A tyrosine sits near the start of one of our target's helices, with a patch of leucines beside it and charged side chains around the rim. The target is the very-short-patch-repair endonuclease of Corynebacterium afermentans, and our binder is a two-helix protein of 81 residues.

Here is the target: MRWSSTKSESPYESLLRVILRERNIVVREQMWIGRYVRPDLLWGQVAIEIDGLVKTAKKDEELAKKVSRDQLLRENWLRKQVYEVARFEPLDILRDEDACVREILELKARSGLLGEPKVPATVFRPVHGEHWRR

And here is the starting binder: SKLAKILIVALENLRRLRELVAILKEKIIEALEKKGAHDKKSKKLADKLKSIIQSILEKFSEEISKVKKKLKEEEEEEEED

Every structure and binding effect we discuss is computed rather than measured, and may be mistaken.

The binder's first helix lies along the target's P11, Y12, L15 and V18, reaching out to R21 and E22. Its second helix covers the target's L91, L94 and R95 and also meets Y12, our tyrosine. We compare each mutant with the parent sequence, meaning the best design so far, and every edit is in the binder.

We begin with R to S at position 18 and E to V at position 19. Together they render the binder far less sticky in the prediction. In the parent, these first-helix residues form salt bridges, R18 with the target's E22 and E19 with its R21. Neither replacement is charged, and the mutant cannot be placed reliably on the target. Lost charge pairing is a plausible cause, but we cannot divide the blame.

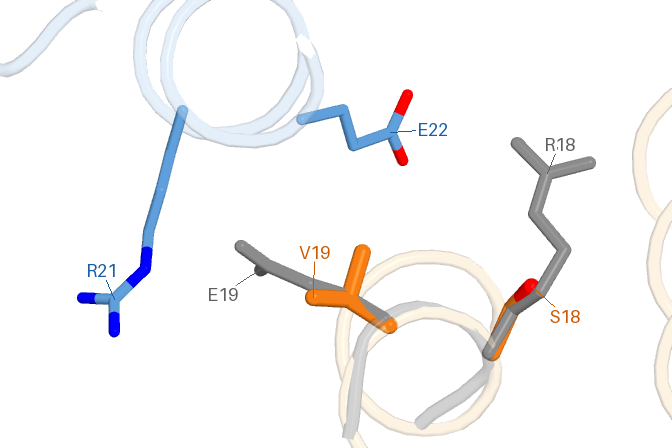
R to S at position 18 and E to V at position 19, overlaid on the parent's pose near target R21 and E22, with old side chains gray, new ones orange and target residues blue. Here and below, any dashes link polar atoms that lie close in one sampled model; some don't hold up in repeat predictions, and the text doesn't count them.

Next comes E to Q at position 78, on the second helix, and the predicted interaction benefits. The glutamate only grazes the target's K55, and the glutamine has no lasting contact, so the contacts don't explain the gain. We carry Q78 forward.

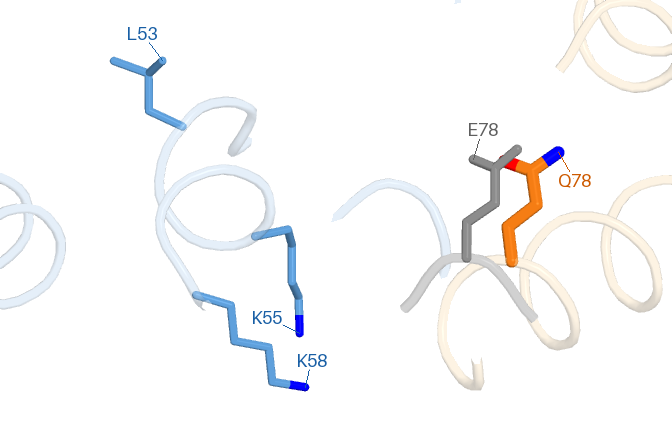
E to Q at position 78, with target L53, K55 and K58.

With E to R at position 12 and R to N at position 18 in place, predicted binding falls sharply. The binder's E12 hydrogen-bonds to the target's S14 and rests against V18, while its R18 pairs with E22. Reversing one charge and removing the other leaves no trustworthy model of the complex. Either edit could be responsible.

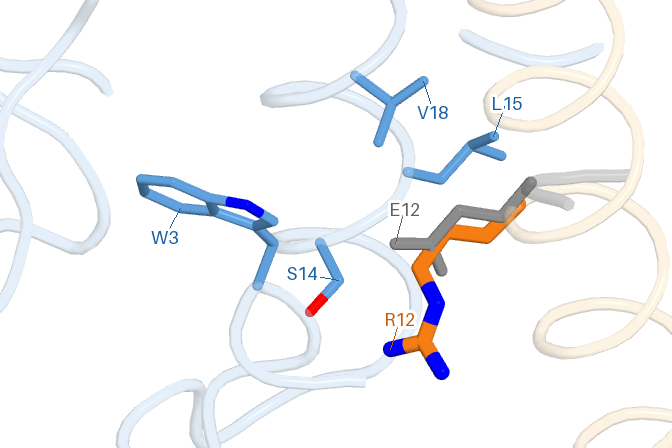
E to R at position 12, with target W3, S14, L15 and V18.

Now take E to I at position 75, which leaves the binder much less sticky in the model. This second-helix glutamate hydrogen-bonds to the target's Y12 and lies against Y12, L91 and L94. Isoleucine still touches Y12 and L91, but gives up the hydrogen bond and L94. The binder's E76 also loses its packing against target R95, and its R16 comes near the like-charged target R17. The cost may come from this wider disturbance.

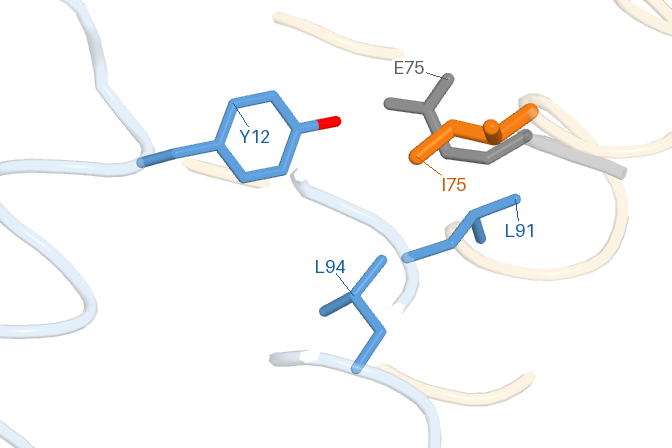
E to I at position 75, with target Y12, L91 and L94.

For A to E at position 4, early in the first helix, the computed interaction suffers. Alanine has no regular partner here. Glutamate gains a hydrogen bond to the target's Y12, and the binder's E75 picks up a salt bridge with target K55. Those additions don't account for a loss, though bringing a charge toward a greasy patch may cost more than they repay.

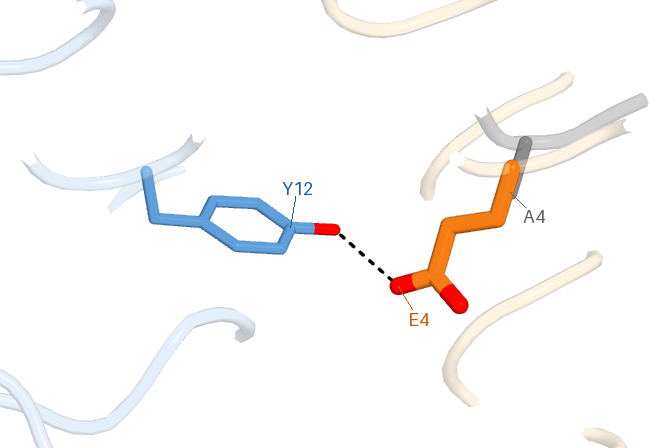
A to E at position 4, with target Y12.

With K to I at position 72, predicted binding rises. Both side chains lie against the target's L94 and R95 from the second helix. Isoleucine presumably suits the spot because it offers a compact hydrocarbon surface without a positive charge beside the arginine. The binder's E75 loses touch with L94 along the way. I72 joins the parent sequence.

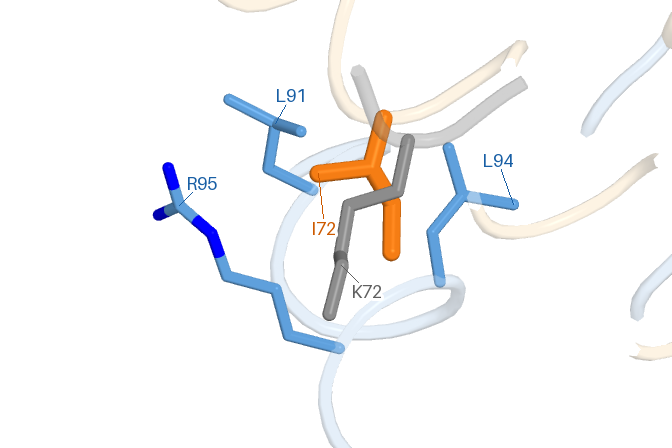
K to I at position 72, with target L91, L94 and R95.

On this updated parent we revisit A to E at position 4, and it makes the modelled binder less sticky. Once again glutamate reaches the target's Y12 where alanine had no steady partner. An extra hydrogen bond, then, need not improve a design.

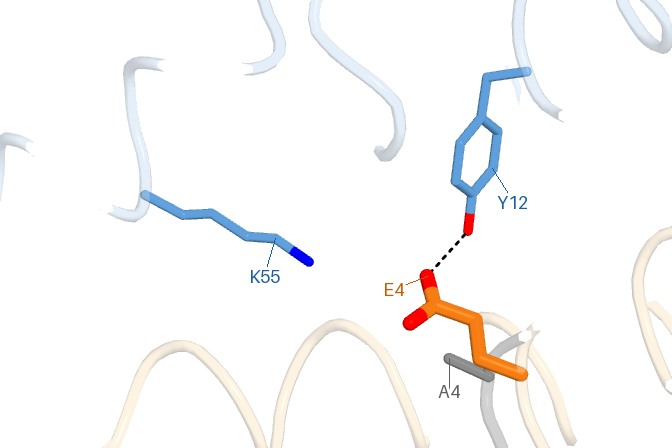
A to E at position 4, with target Y12 and K55.

The predicted interaction is essentially unaffected by E to D at position 19. The shorter aspartate loses the salt bridge to the target's R21 and merely brushes E22. That suggests this bridge contributes little, as is common for exposed charge pairs. We keep the parent.

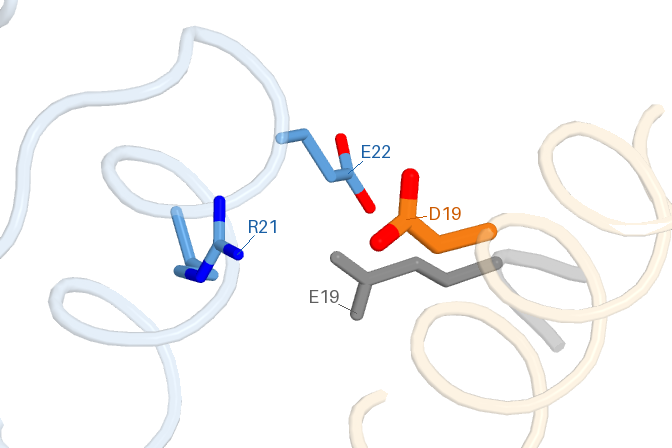
E to D at position 19, with target R21 and E22.

With I to F at position 8 and R to L at position 18, computed binding drops steeply. In the parent, I8 nestles against the target's P11 and Y12, and R18 pairs with E22. The mutant finds no dependable placement. The ring may be too bulky, or the lost charge may matter. Every mutant lacking R18 has fared this way, but each carries a second edit, so the evidence is circumstantial.

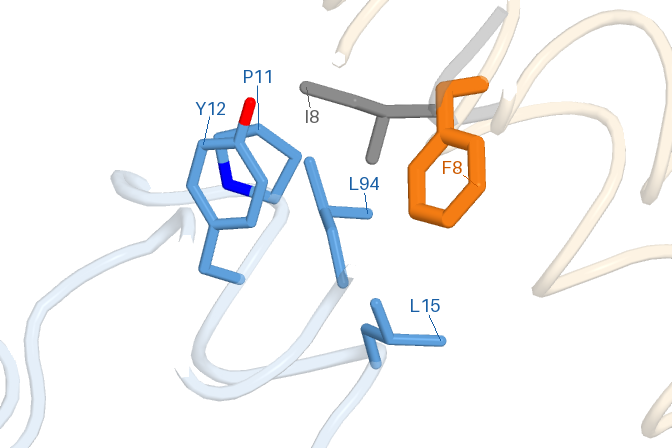
I to F at position 8, with target P11, Y12, L15 and L94.

Moving along the first helix, R to L at position 15 renders the binder far less sticky, according to the prediction. Arginine lies across the target's I19 and forms salt bridges with E22 and E97, despite having R23 nearby. Leucine touches only V18, and the binder's K68 slips off target L94. Leucine seems to lack both the reach and the polar tip this spot favors.

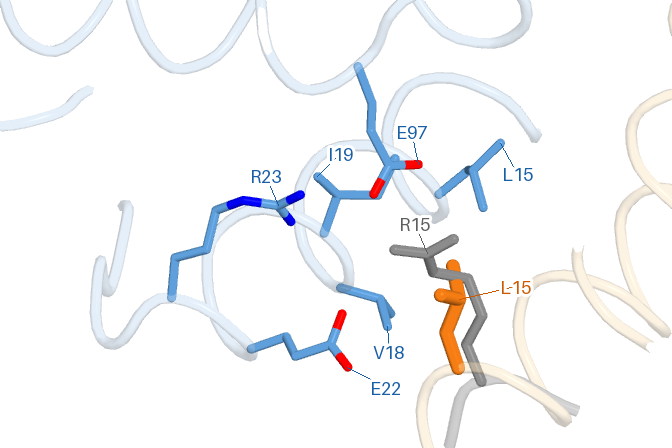
R to L at position 15, with target L15, V18, I19, E22, R23 and E97.

With R to M at position 15, the modelled interaction suffers, though less than with leucine. Methionine also forfeits the salt bridges, and K68 again leaves the target's L94. But this longer side chain reaches I19 as well as V18, which may soften the loss.

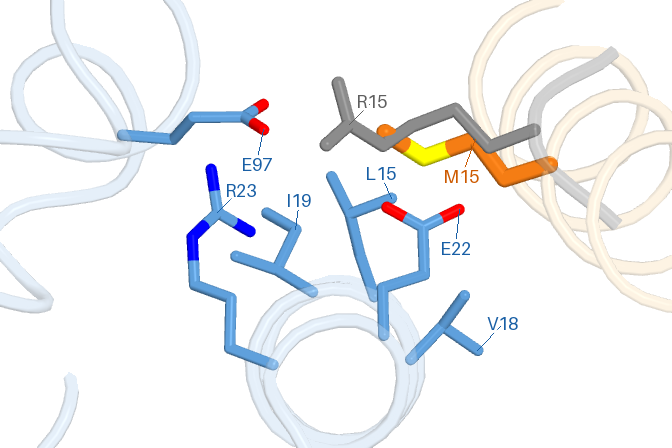
R to M at position 15, with target L15, V18, I19, E22, R23 and E97.

Put in K to P at position 68 and L to V at position 71, and predicted binding falls a long way. Both original residues lean on the target's L94, and K68 also forms a salt bridge with E97. The mutant yields no convincing complex. Proline tends to break helices and valine has less reach than leucine, so either could contribute.

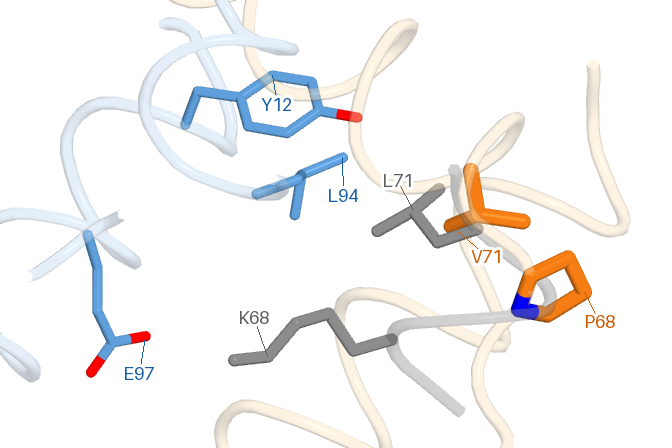
K to P at position 68 and L to V at position 71, overlaid on the parent's pose near target Y12, L94 and E97.

Now we combine E to L at position 12 with E to L at position 19, and the binder becomes stickier in the model. L12 gives up the hydrogen bond to the target's S14 but still covers S14 and V18. L19 trades the salt bridge with R21 for packing against R21 and E22. Elsewhere, the binder's I8 gains contact with target L15, while its R16 leaves V18. Hydrocarbon probably suits the valine and the stems of those charged side chains, though we cannot credit either edit alone. Both leucines go forward.

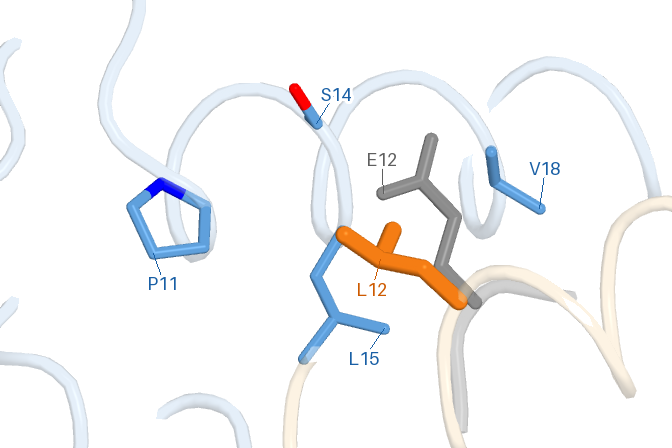
E to L at position 12, with target P11, S14, L15 and V18.

With I to M at position 8, the computed interaction is about unchanged. Methionine meets the same target residues, P11, Y12 and L15, so either aliphatic shape appears to fit. The binder's K68 loses its contact with target L94 at no evident cost. I8 stays.

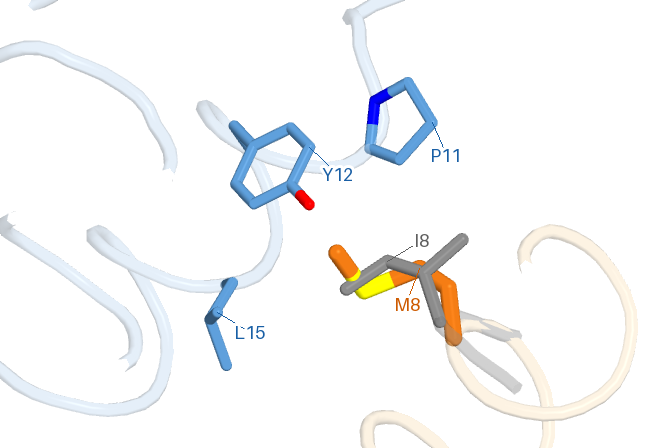
I to M at position 8, with target P11, Y12 and L15.

We return to E to I at position 75, and predicted binding stays roughly level. Isoleucine keeps the contact with the target's L91 and drops the hydrogen bond to Y12, and the binder's E76 again loses its packing on R95. Why is this so different from before? Perhaps because E75 in this parent has no L94 contact to lose, or because the intervening edits steady the interface. We retain E75, noting that an edit's effect depends on its background.

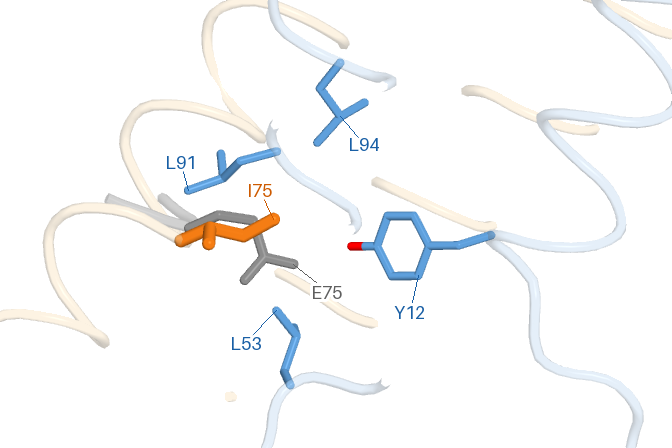
E to I at position 75, with target Y12, L53, L91 and L94.

R to Y at position 15 leaves the modelled binder about as sticky as its parent. The salt bridges go, but tyrosine spreads over the target's L15, V18, I19 and E97 and hydrogen-bonds to E97. Meanwhile, the binder's I8 and L11 lose contact with target L15. Reach and a polar tip may be able to stand in for charge, although leucine and methionine were tested on an earlier parent. We keep R15.

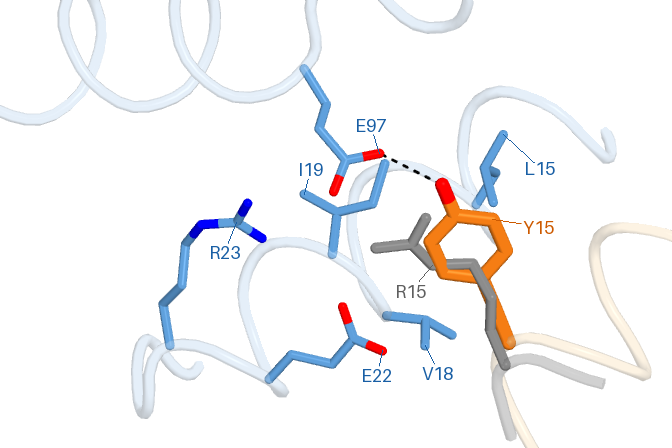
R to Y at position 15, with target L15, V18, I19, E22, R23 and E97.

Our best design therefore carries E to L at positions 12 and 19, K to I at position 72, and E to Q at position 78. It is predicted to bind far better than the start, with a confidently modelled interface.

Its sequence is: SKLAKILIVALLNLRRLRLLVAILKEKIIEALEKKGAHDKKSKKLADKLKSIIQSILEKFSEEISKVKKKLIEEEEEQEED

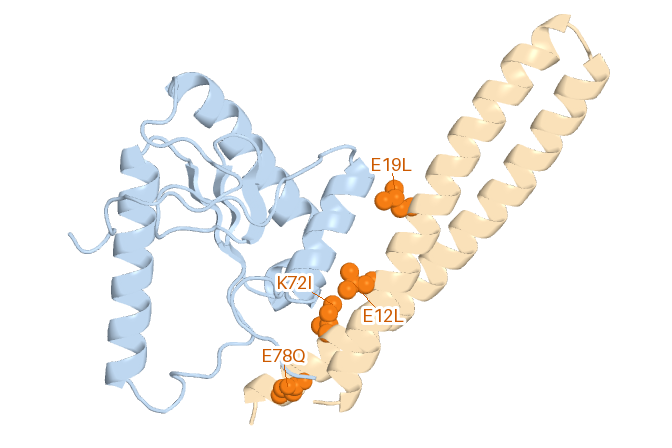
The whole final complex, with the target pale blue, the binder pale orange and the side chains changed from the start as orange spheres.

So what does this target want? On the binder's first helix, the predictions favor aliphatic side chains: isoleucine or methionine at 8 against the target's P11, Y12 and L15, leucine retained at 11, and leucines together at 12 and 19, over V18 and R21. Position 15 does best with a long, polar-tipped residue that reaches the target's E97, either arginine or tyrosine. Keeping R18 opposite target E22 looks prudent.

On the second helix, they favor isoleucine at 72 against the target's L94 and R95, and glutamine over glutamate at 78. The best model also keeps K68 paired with target E97, L71 on L94, E76 paired with R95, and E75 bonded to Y12, where isoleucine is tolerated in only one background. The predictions argue against glutamate at 4, leucine or methionine at 15, and proline at 68 combined with valine at 71.